# Side-chain changes in a minibinder for lumazine synthase

The target is 6,7-dimethyl-8-ribityllumazine synthase.

Target sequence: MTDGFAISLVVGAFHRESCETMVSEALSVASALGLDVRDEVWVPGSMEKPLATKRLLERDDIDAVVVLGIIERGETAHGHVMGQAVIQALINLQLETNKPVGVGILGPDILPEQIPPRLGPYAQSAVRAVHAMLIP

Starting minibinder: MTEEERRDAAFDFLLEIVRSAVSKGHTMTERELAHIVNQVSLFMDVPAEGLLPEFLREARKLQ

Co-folded model of the target and the binder:
Amino acid sequence: MTDGFAISLVVGAFHRESCETMVSEALSVASALGLDVRDEVWVPGSMEKPLATKRLLERDDIDAVVVLGIIERGETAHGHVMGQAVIQALINLQLETNKPVGVGILGPDILPEQIPPRLGPYAQSAVRAVHAMLIP
Amino acid sequence: MTEEERRDAAFDFLLEIVRSAVSKGHTMTERELAHIVNQVSLFMDVPAEGLLPEFLREARKLQ
């Protein structure tokens, strides 16, 4: 039995530099909370996040997954439909595996100037949410 | 989209999540429901405190 919880990160590569900031912020908060970060998995975009998350959650040595990224702004309907489908899939994985998933995904209606101030708070909130669900 | 429209859209999405979970045989605790509110709240940029009390009431009816 480990004394701490192990988590992994799944990160979309769209807006890579911004997502690298999110990862840095997530690692910092995870360290402060005593979480052991095992994997940092980068995927091309948001549609690839559910499968990567599922594979990590199926591991016996992973207690939770934090999912980070930015949904590309395209036609408004595409962004919202894709975003909700991804969130629904991630919530289903939590229930199926009985392990928490933290979600720090910006968009789909986000403007470029709205991105920088949200990178930290979104990453931090996703990690804190997982931690809150892991502690008794 | 107005703040009210975003809140309404977030609330509808939360109910859809609960209905989907119930159809698959899941019953969520209040702690799990609050977690889901926080996930959707962050994603849709809607304050969680504006969603949670009413969502818990409606989710209880669905479960």
């Amino acid at each position: 039995m480990t004394d701490g919880f192990a988590i992994s990160l799944v990160v979309g590569a769209f807006h890579r530099e911004s997502c690298e900031t999110m990862v840095s912020e997530a690692l910092s908060v995870a360290s402060a909370l005593g979480l052991d970060v095992r994997d940092e998995v980068w995927v091309p975009g948001s549609m690839e996040k559910p499968l990567a998350t599922k594979r990590l959650l199926e591991r016996d040595d992973i207690d939770a997954v934090v999912v980070l990224g930015i949904i590309e702004r395209g036609e408004t309907a595409h962004g919202h439909v894709m975003g909700q489908a991804v969130i629904q899939a991630l919530i289903n994985l939590q229930l199926e595996t009985n392990k928490p998933v933290g979600v720090g995904i910006l968009g789909p209606d986000i403007l470029p100037e709205q991105i920088p101030p949200r990178l930290g708070p979104y990453a931090q909130s996703a990690v804190r949410a997982v931690h809150a669900m892991l502690i008794p | 989209m107005t703040e009210e429209e975003r809140r309404d859209a977030a609330f509808d999405f939360l109910l859809e999540i609960v209905r989907s979970a119930v159809s698959k045989g899941h019953t969520m605790t209040e702690r799990e429901l609050a977690h889901i509110v926080n996930q959707v709240s962050l994603f849709m940029d809607v304050p969680a405190e504006g969603l949670l009390p009413e969502f818990l009431r409606e989710a209880r009816k669905l479960q």

All structures and binding effects described here are computed predictions, not measurements.

## 1. F43N

For the binder carrying F43N, predicted association with the target is disfavored relative to the starting design. F43, on the binder's second helix, nestles against target residues I71, G83, I87, I105 and P108. Asparagine hydrogen-bonds to the I105 backbone but keeps only the packing against I87, apparently a poor exchange for a broad nonpolar ring.

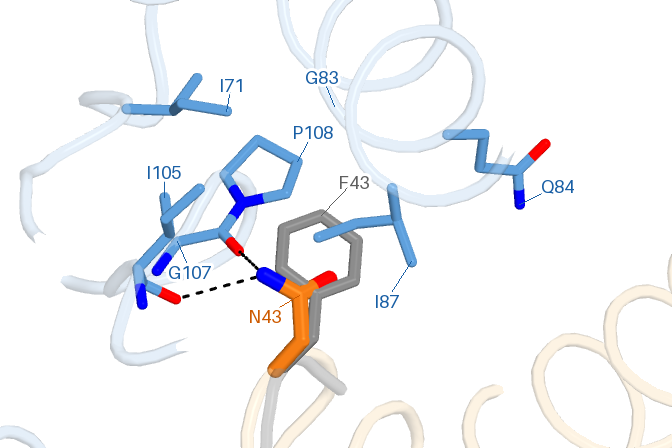
F43N, with the old side chain in gray, the new one in orange and target residues including I71, I87, I105 and P108 in blue. Each close-up shows one of several predicted models, with close polar atoms joined by dashes; the text counts only contacts that most of the models share.

## 2. I17Y

Mutant I17Y is predicted to be strongly affinity-lowering. I17, on the binder's first helix, makes a hydrophobic contact with the target's I91. The bulkier tyrosine cannot be placed reliably in the model, so its contacts offer no explanation.

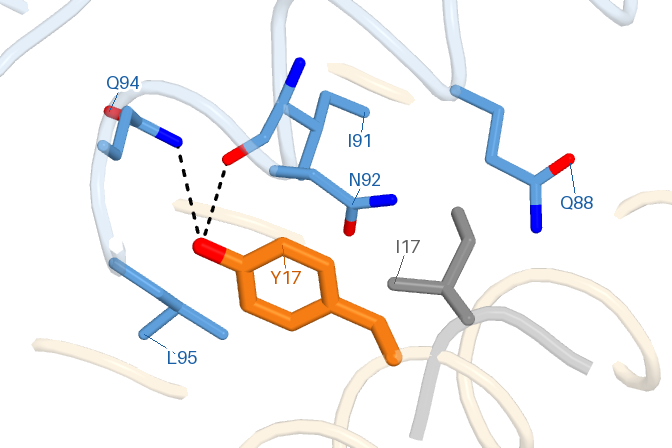
I17Y beside target residues Q88, I91, N92 and L95.

## 3. M44Y

With M44Y applied, binding is expected to be greatly enhanced. Methionine at this second-helix position only grazes the target's Q84. Tyrosine rests against the target's H80 and hydrogen-bonds to both H80 and Q84, suggesting that a ring with a polar tip suits this patch. M44Y is carried forward as the best design so far.

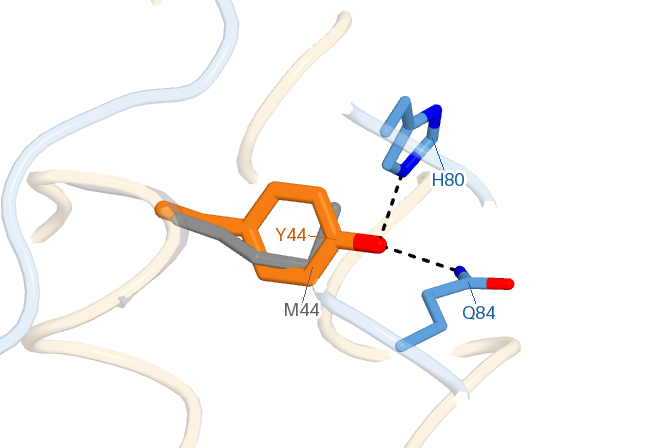
M44Y with target residues H80 and Q84.

## 4. L42Y

Given L42Y, computed binding stays level with the best design so far. Either side chain on the second helix lies against the target's Y122 and S125, and the hydrogen bond to Y122 comes from the binder's backbone. The larger ring finds no new partner, while binder Q39 loses its hydrogen bond to target Q94 at no evident cost. Leucine stays.

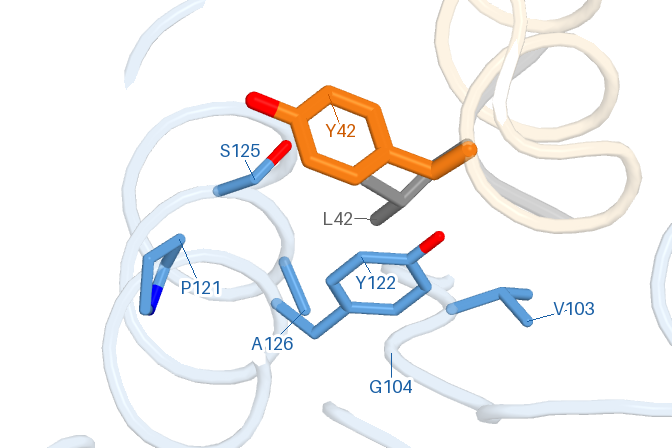
L42Y among target residues including V103, Y122 and S125.

## 5. Y44L

Modelled binding deteriorates sharply after Y44L. Leucine only brushes the target's H80, and its side chain cannot replace tyrosine's hydrogen bonds to H80 and Q84. The bond from binder Q39 to target Q94 also disappears. Hydrophobic bulk alone seems insufficient at position 44.

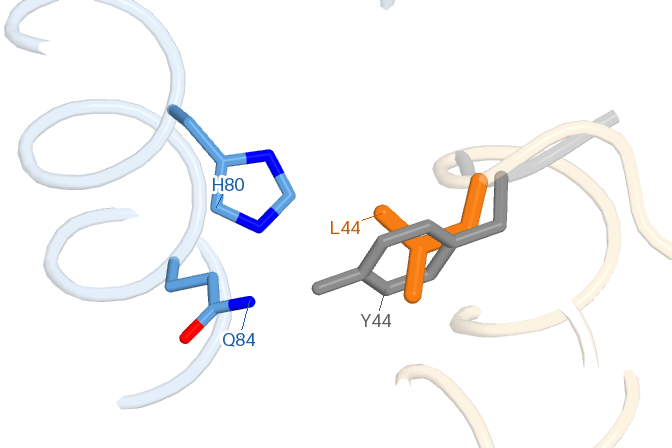
Y44L next to target residues H80 and Q84.

## 6. H35M

With H35M installed, the design is predicted to be an equivalent binder. H35, on the second helix, hydrogen-bonds to the target's Q94 and V101 backbone and touches A129 and M133. Methionine gives up the bonds but retains the packing, and binder Q39 gains contact with target I91. Those bonds appear dispensable when a flexible side chain fills the space, but the change is not kept.

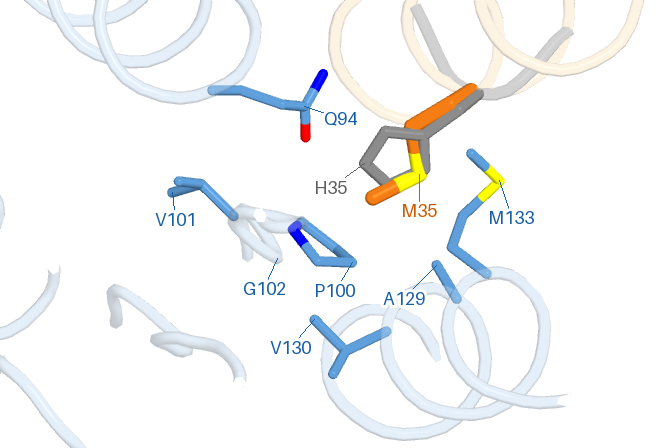
H35M near target residues Q94, V101, A129 and M133.

## 7. Y44G

For the Y44G mutant, computed association is heavily disfavored relative to the best design so far. Glycine has no side chain to reach the target's H80 or Q84 and makes no lasting contact. Its flexibility may also destabilize the binder's helix.

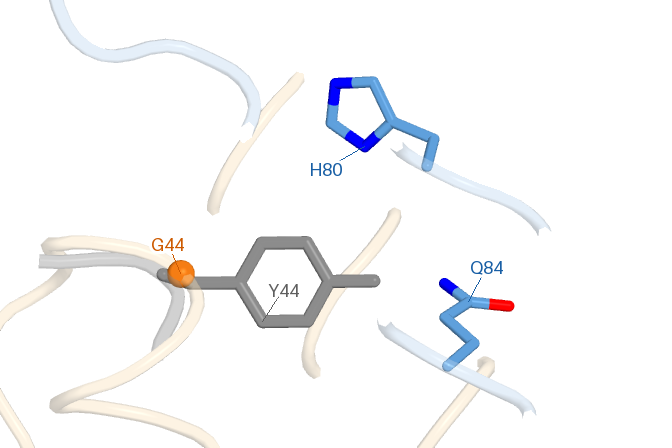
Y44G opposite target residues H80 and Q84.

## 8. F43R

The prediction classes F43R as strongly affinity-lowering. Arginine still meets the target's G83 and I87 but loses P108, and the neighboring binder residue Y44 loses both its packing and its hydrogen bond with target H80. As with asparagine, the likely problem is a polar group on a largely nonpolar surface, this time carrying a charge.

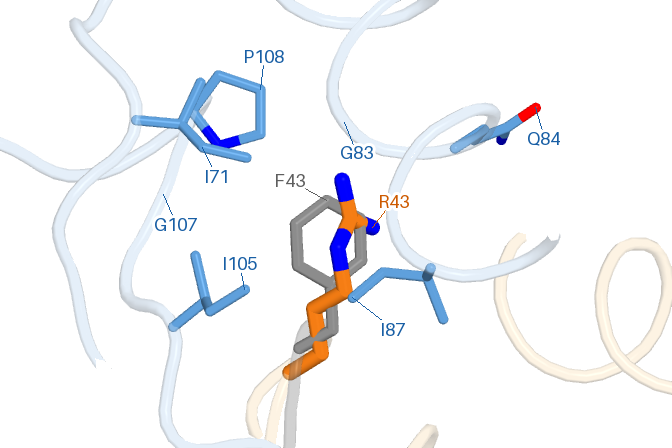
F43R with target residues including G83, I87 and P108.

## 9. I17Y with Y44 present

With I17Y applied to the design that carries Y44, predicted binding is greatly reduced. Where isoleucine touches only target I91, tyrosine also reaches N92 and L95 and hydrogen-bonds to the I91 backbone. Binder M1 and R6 gain contact with target D109, as does binder F13 with target Q88.

However, binder M28 and L42 lose their packing against target L95 and S125, respectively, and binder Y44 loses its bond to target H80. The ring may be shifting the binder out of a better overall fit.

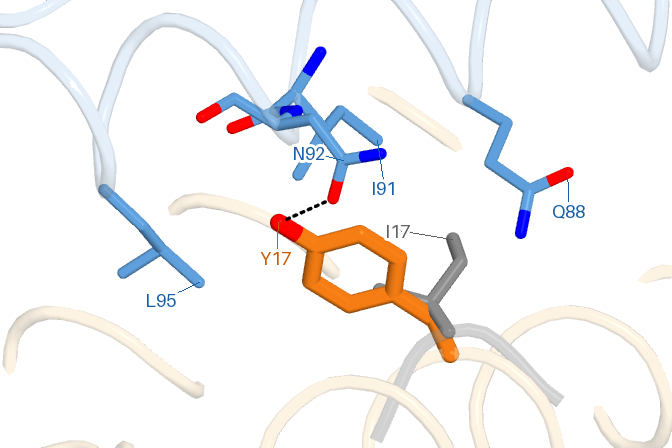
I17Y alongside target residues Q88, I91, N92 and L95.

## 10. R31K

Given R31K, modelled binding holds steady. On the second helix, lysine reproduces arginine's hydrogen bonds to the backbone of target A132 and I135, along with its packing against M133. Both residues offer a long stem ending in hydrogen-bond donors, which probably explains the tie. Binder K24 also gains a bond to target N92, but the design keeps arginine.

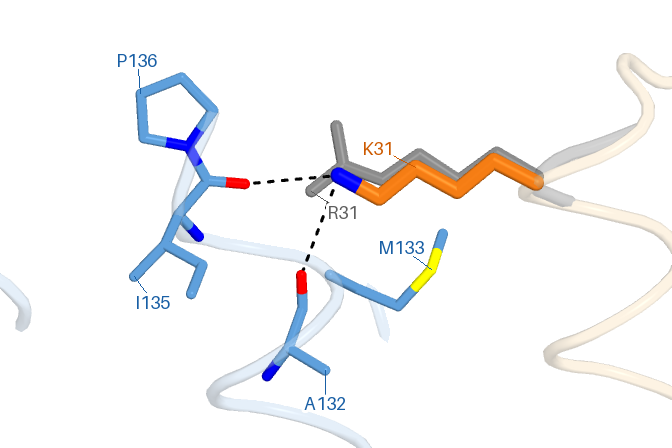
R31K by target residues A132, M133 and I135.

## 11. K24R

Predicted binding remains comparable after K24R. Lysine, on the first helix, just skims the target's N92, whereas arginine leans on it and forms a salt bridge with target E96. Such charge pairs often gain little when water competes for both partners, which may be the case here. Lysine is retained.

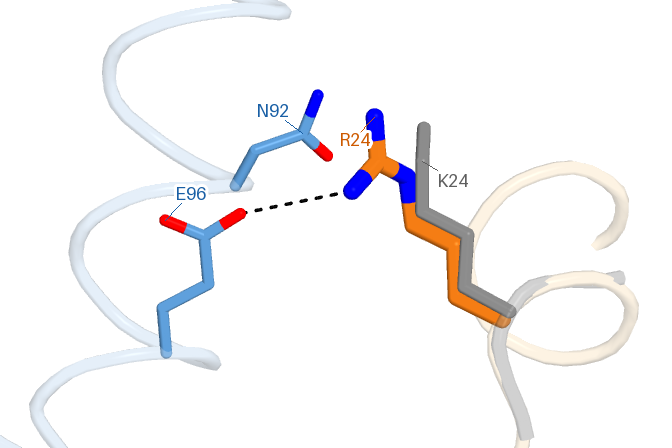
K24R with target residues N92 and E96.

## 12. H35W

With H35W installed, the design is expected to be a far inferior binder. Tryptophan contacts target Q94, V101, A129 and M133, exchanging histidine's hydrogen bonds for a bond to the A129 backbone. Meanwhile, binder R31 loses its packing against M133, and binder Q39 loses its hold on target V101 and V103. Since methionine is tolerated, crowding is a likelier cause than the missing histidine bonds.

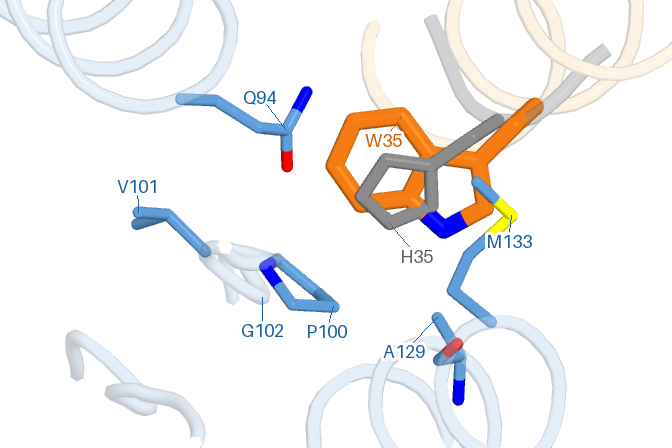
H35W amid target residues Q94, V101, A129 and M133.

## 13. Y44H

For the binder carrying Y44H, modelled association is disfavored against the best design so far. Histidine preserves the hydrogen bond to target Q84 but no longer engages H80. New contacts from binder M1 and R6 to target D109, and from binder D45 to target I110, do not compensate. Keeping the Q84 bond may be why histidine costs less than leucine or glycine.

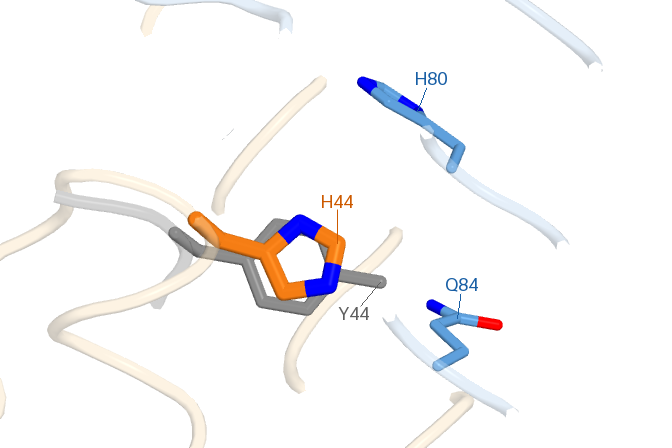
Y44H beside target residues H80 and Q84.

## 14. R31W

Mutant R31W is computed to be affinity-lowering. Tryptophan still lies against the target's M133, but the hydrogen bonds to the backbone of A132 and I135 are gone. Together with the lysine result, this suggests that position 31 needs a flexible donor that can reach backbone carbonyls.

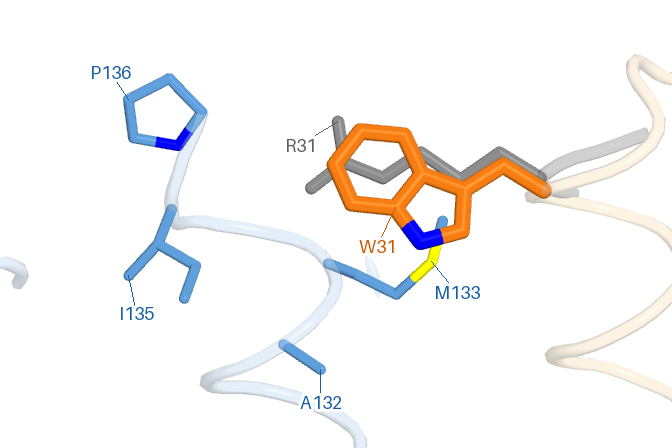
R31W near target residues A132, M133 and I135.

## 15. M1I

With M1I applied, binding is predicted to be maintained. At the binder's N-terminus, isoleucine settles against target D109, which methionine hardly reaches. Binder R6, K24 and F43 gain contacts with target D109, N92 and I71, respectively, while binder Y44 loses its hydrogen bond to target H80. These shifts may cancel out or simply matter little, and methionine stays.

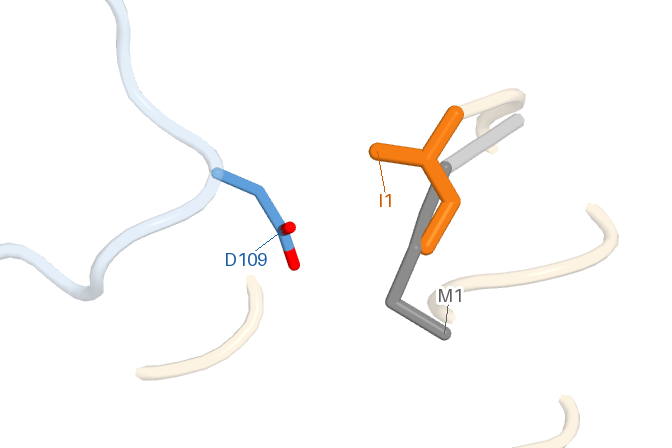
M1I next to target residue D109.

## 16. Q39I

Given Q39I, predicted binding rises. Glutamine, on the second helix, hydrogen-bonds to the target's Q94 and V101 backbone and touches V103. Isoleucine gives up those bonds and sits against both I87 and V103, plausibly a better match for these hydrophobic target residues. New hydrogen bonds from binder K24 to target N92 and from binder N38 to target S125 may contribute. Q39I joins M44Y in the best design so far.

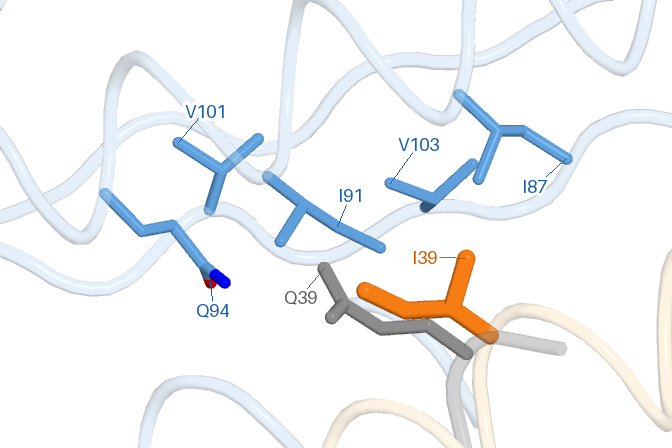
Q39I among target residues I87, Q94, V101 and V103.

## 17. I39W

Computed binding deteriorates steeply after I39W. Tryptophan keeps isoleucine's contacts with target I87 and V103, adds L90, I91, Q94 and V101, and hydrogen-bonds to the V101 backbone. The contacts alone do not explain the loss, though the large, rigid ring may fit only with strain.

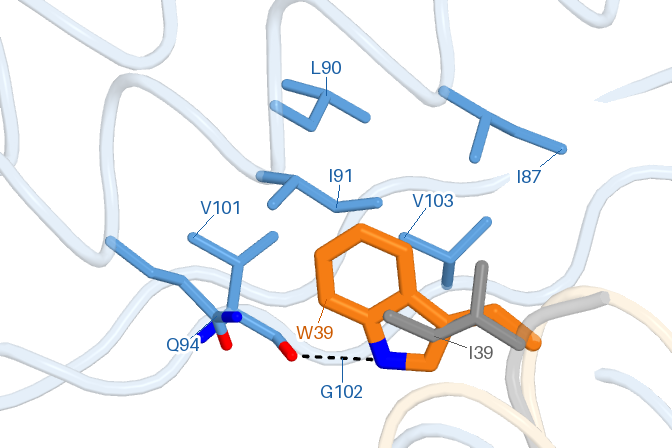
I39W with target residues including I87, L90, I91, V101 and V103.

## 18. R31K with I39 present

With R31K installed in the Q39I/M44Y design, the prediction is for an equivalent binder. Arginine here hydrogen-bonds to the backbone of target A132, M133 and I135. Lysine drops the M133 bond but preserves the others and the packing against M133, which seems to be enough. Arginine remains in place.

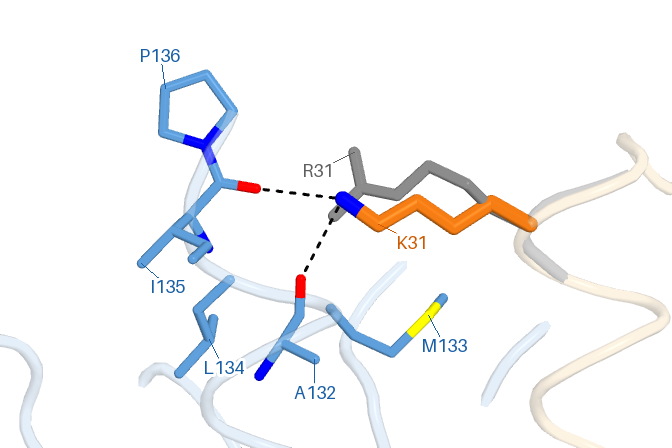
R31K alongside target residues A132, M133, L134 and I135.

## The best design and what the target wants

The best design overall carries Q39I/M44Y and is predicted to bind far better than the start, with a confidently modelled interface.

Final sequence: MTEEERRDAAFDFLLEIVRSAVSKGHTMTERELAHIVNIVSLFYDVPAEGLLPEFLREARKLQ

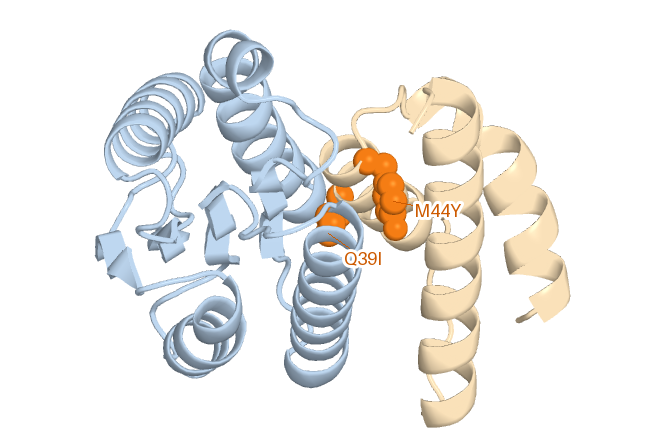
The whole final complex, with the target in pale blue, the binder in pale orange and the changed side chains, I39 and Y44, as orange spheres.

The predictions favor an interface carried mainly by the binder's second helix. Position 39 does best with a compact hydrophobic side chain against target I87 and V103, and position 43 with phenylalanine against target G83, I87 and P108. Position 44 favors tyrosine, a ring that can also hydrogen-bond. Its bond to target Q84 persists in the final model, although its contacts with H80 do not.

Along the same helix, position 31 favors a long, positively charged donor, either arginine or lysine, for the target backbone at A132 and I135. Position 35 accepts histidine or methionine, and position 42 leucine or tyrosine. On the first helix, isoleucine at 17 suits target I91, while the changes at binder positions 1 and 24 make little predicted difference.

The predictions argue against asparagine or arginine at 43, side chains without a polar ring at 44, tyrosine at 17, and tryptophan at 31, 35 or 39. Several of those bulky replacements touch more of the target yet fare much worse, so matching the size and chemistry of each site appears to matter more than adding contacts.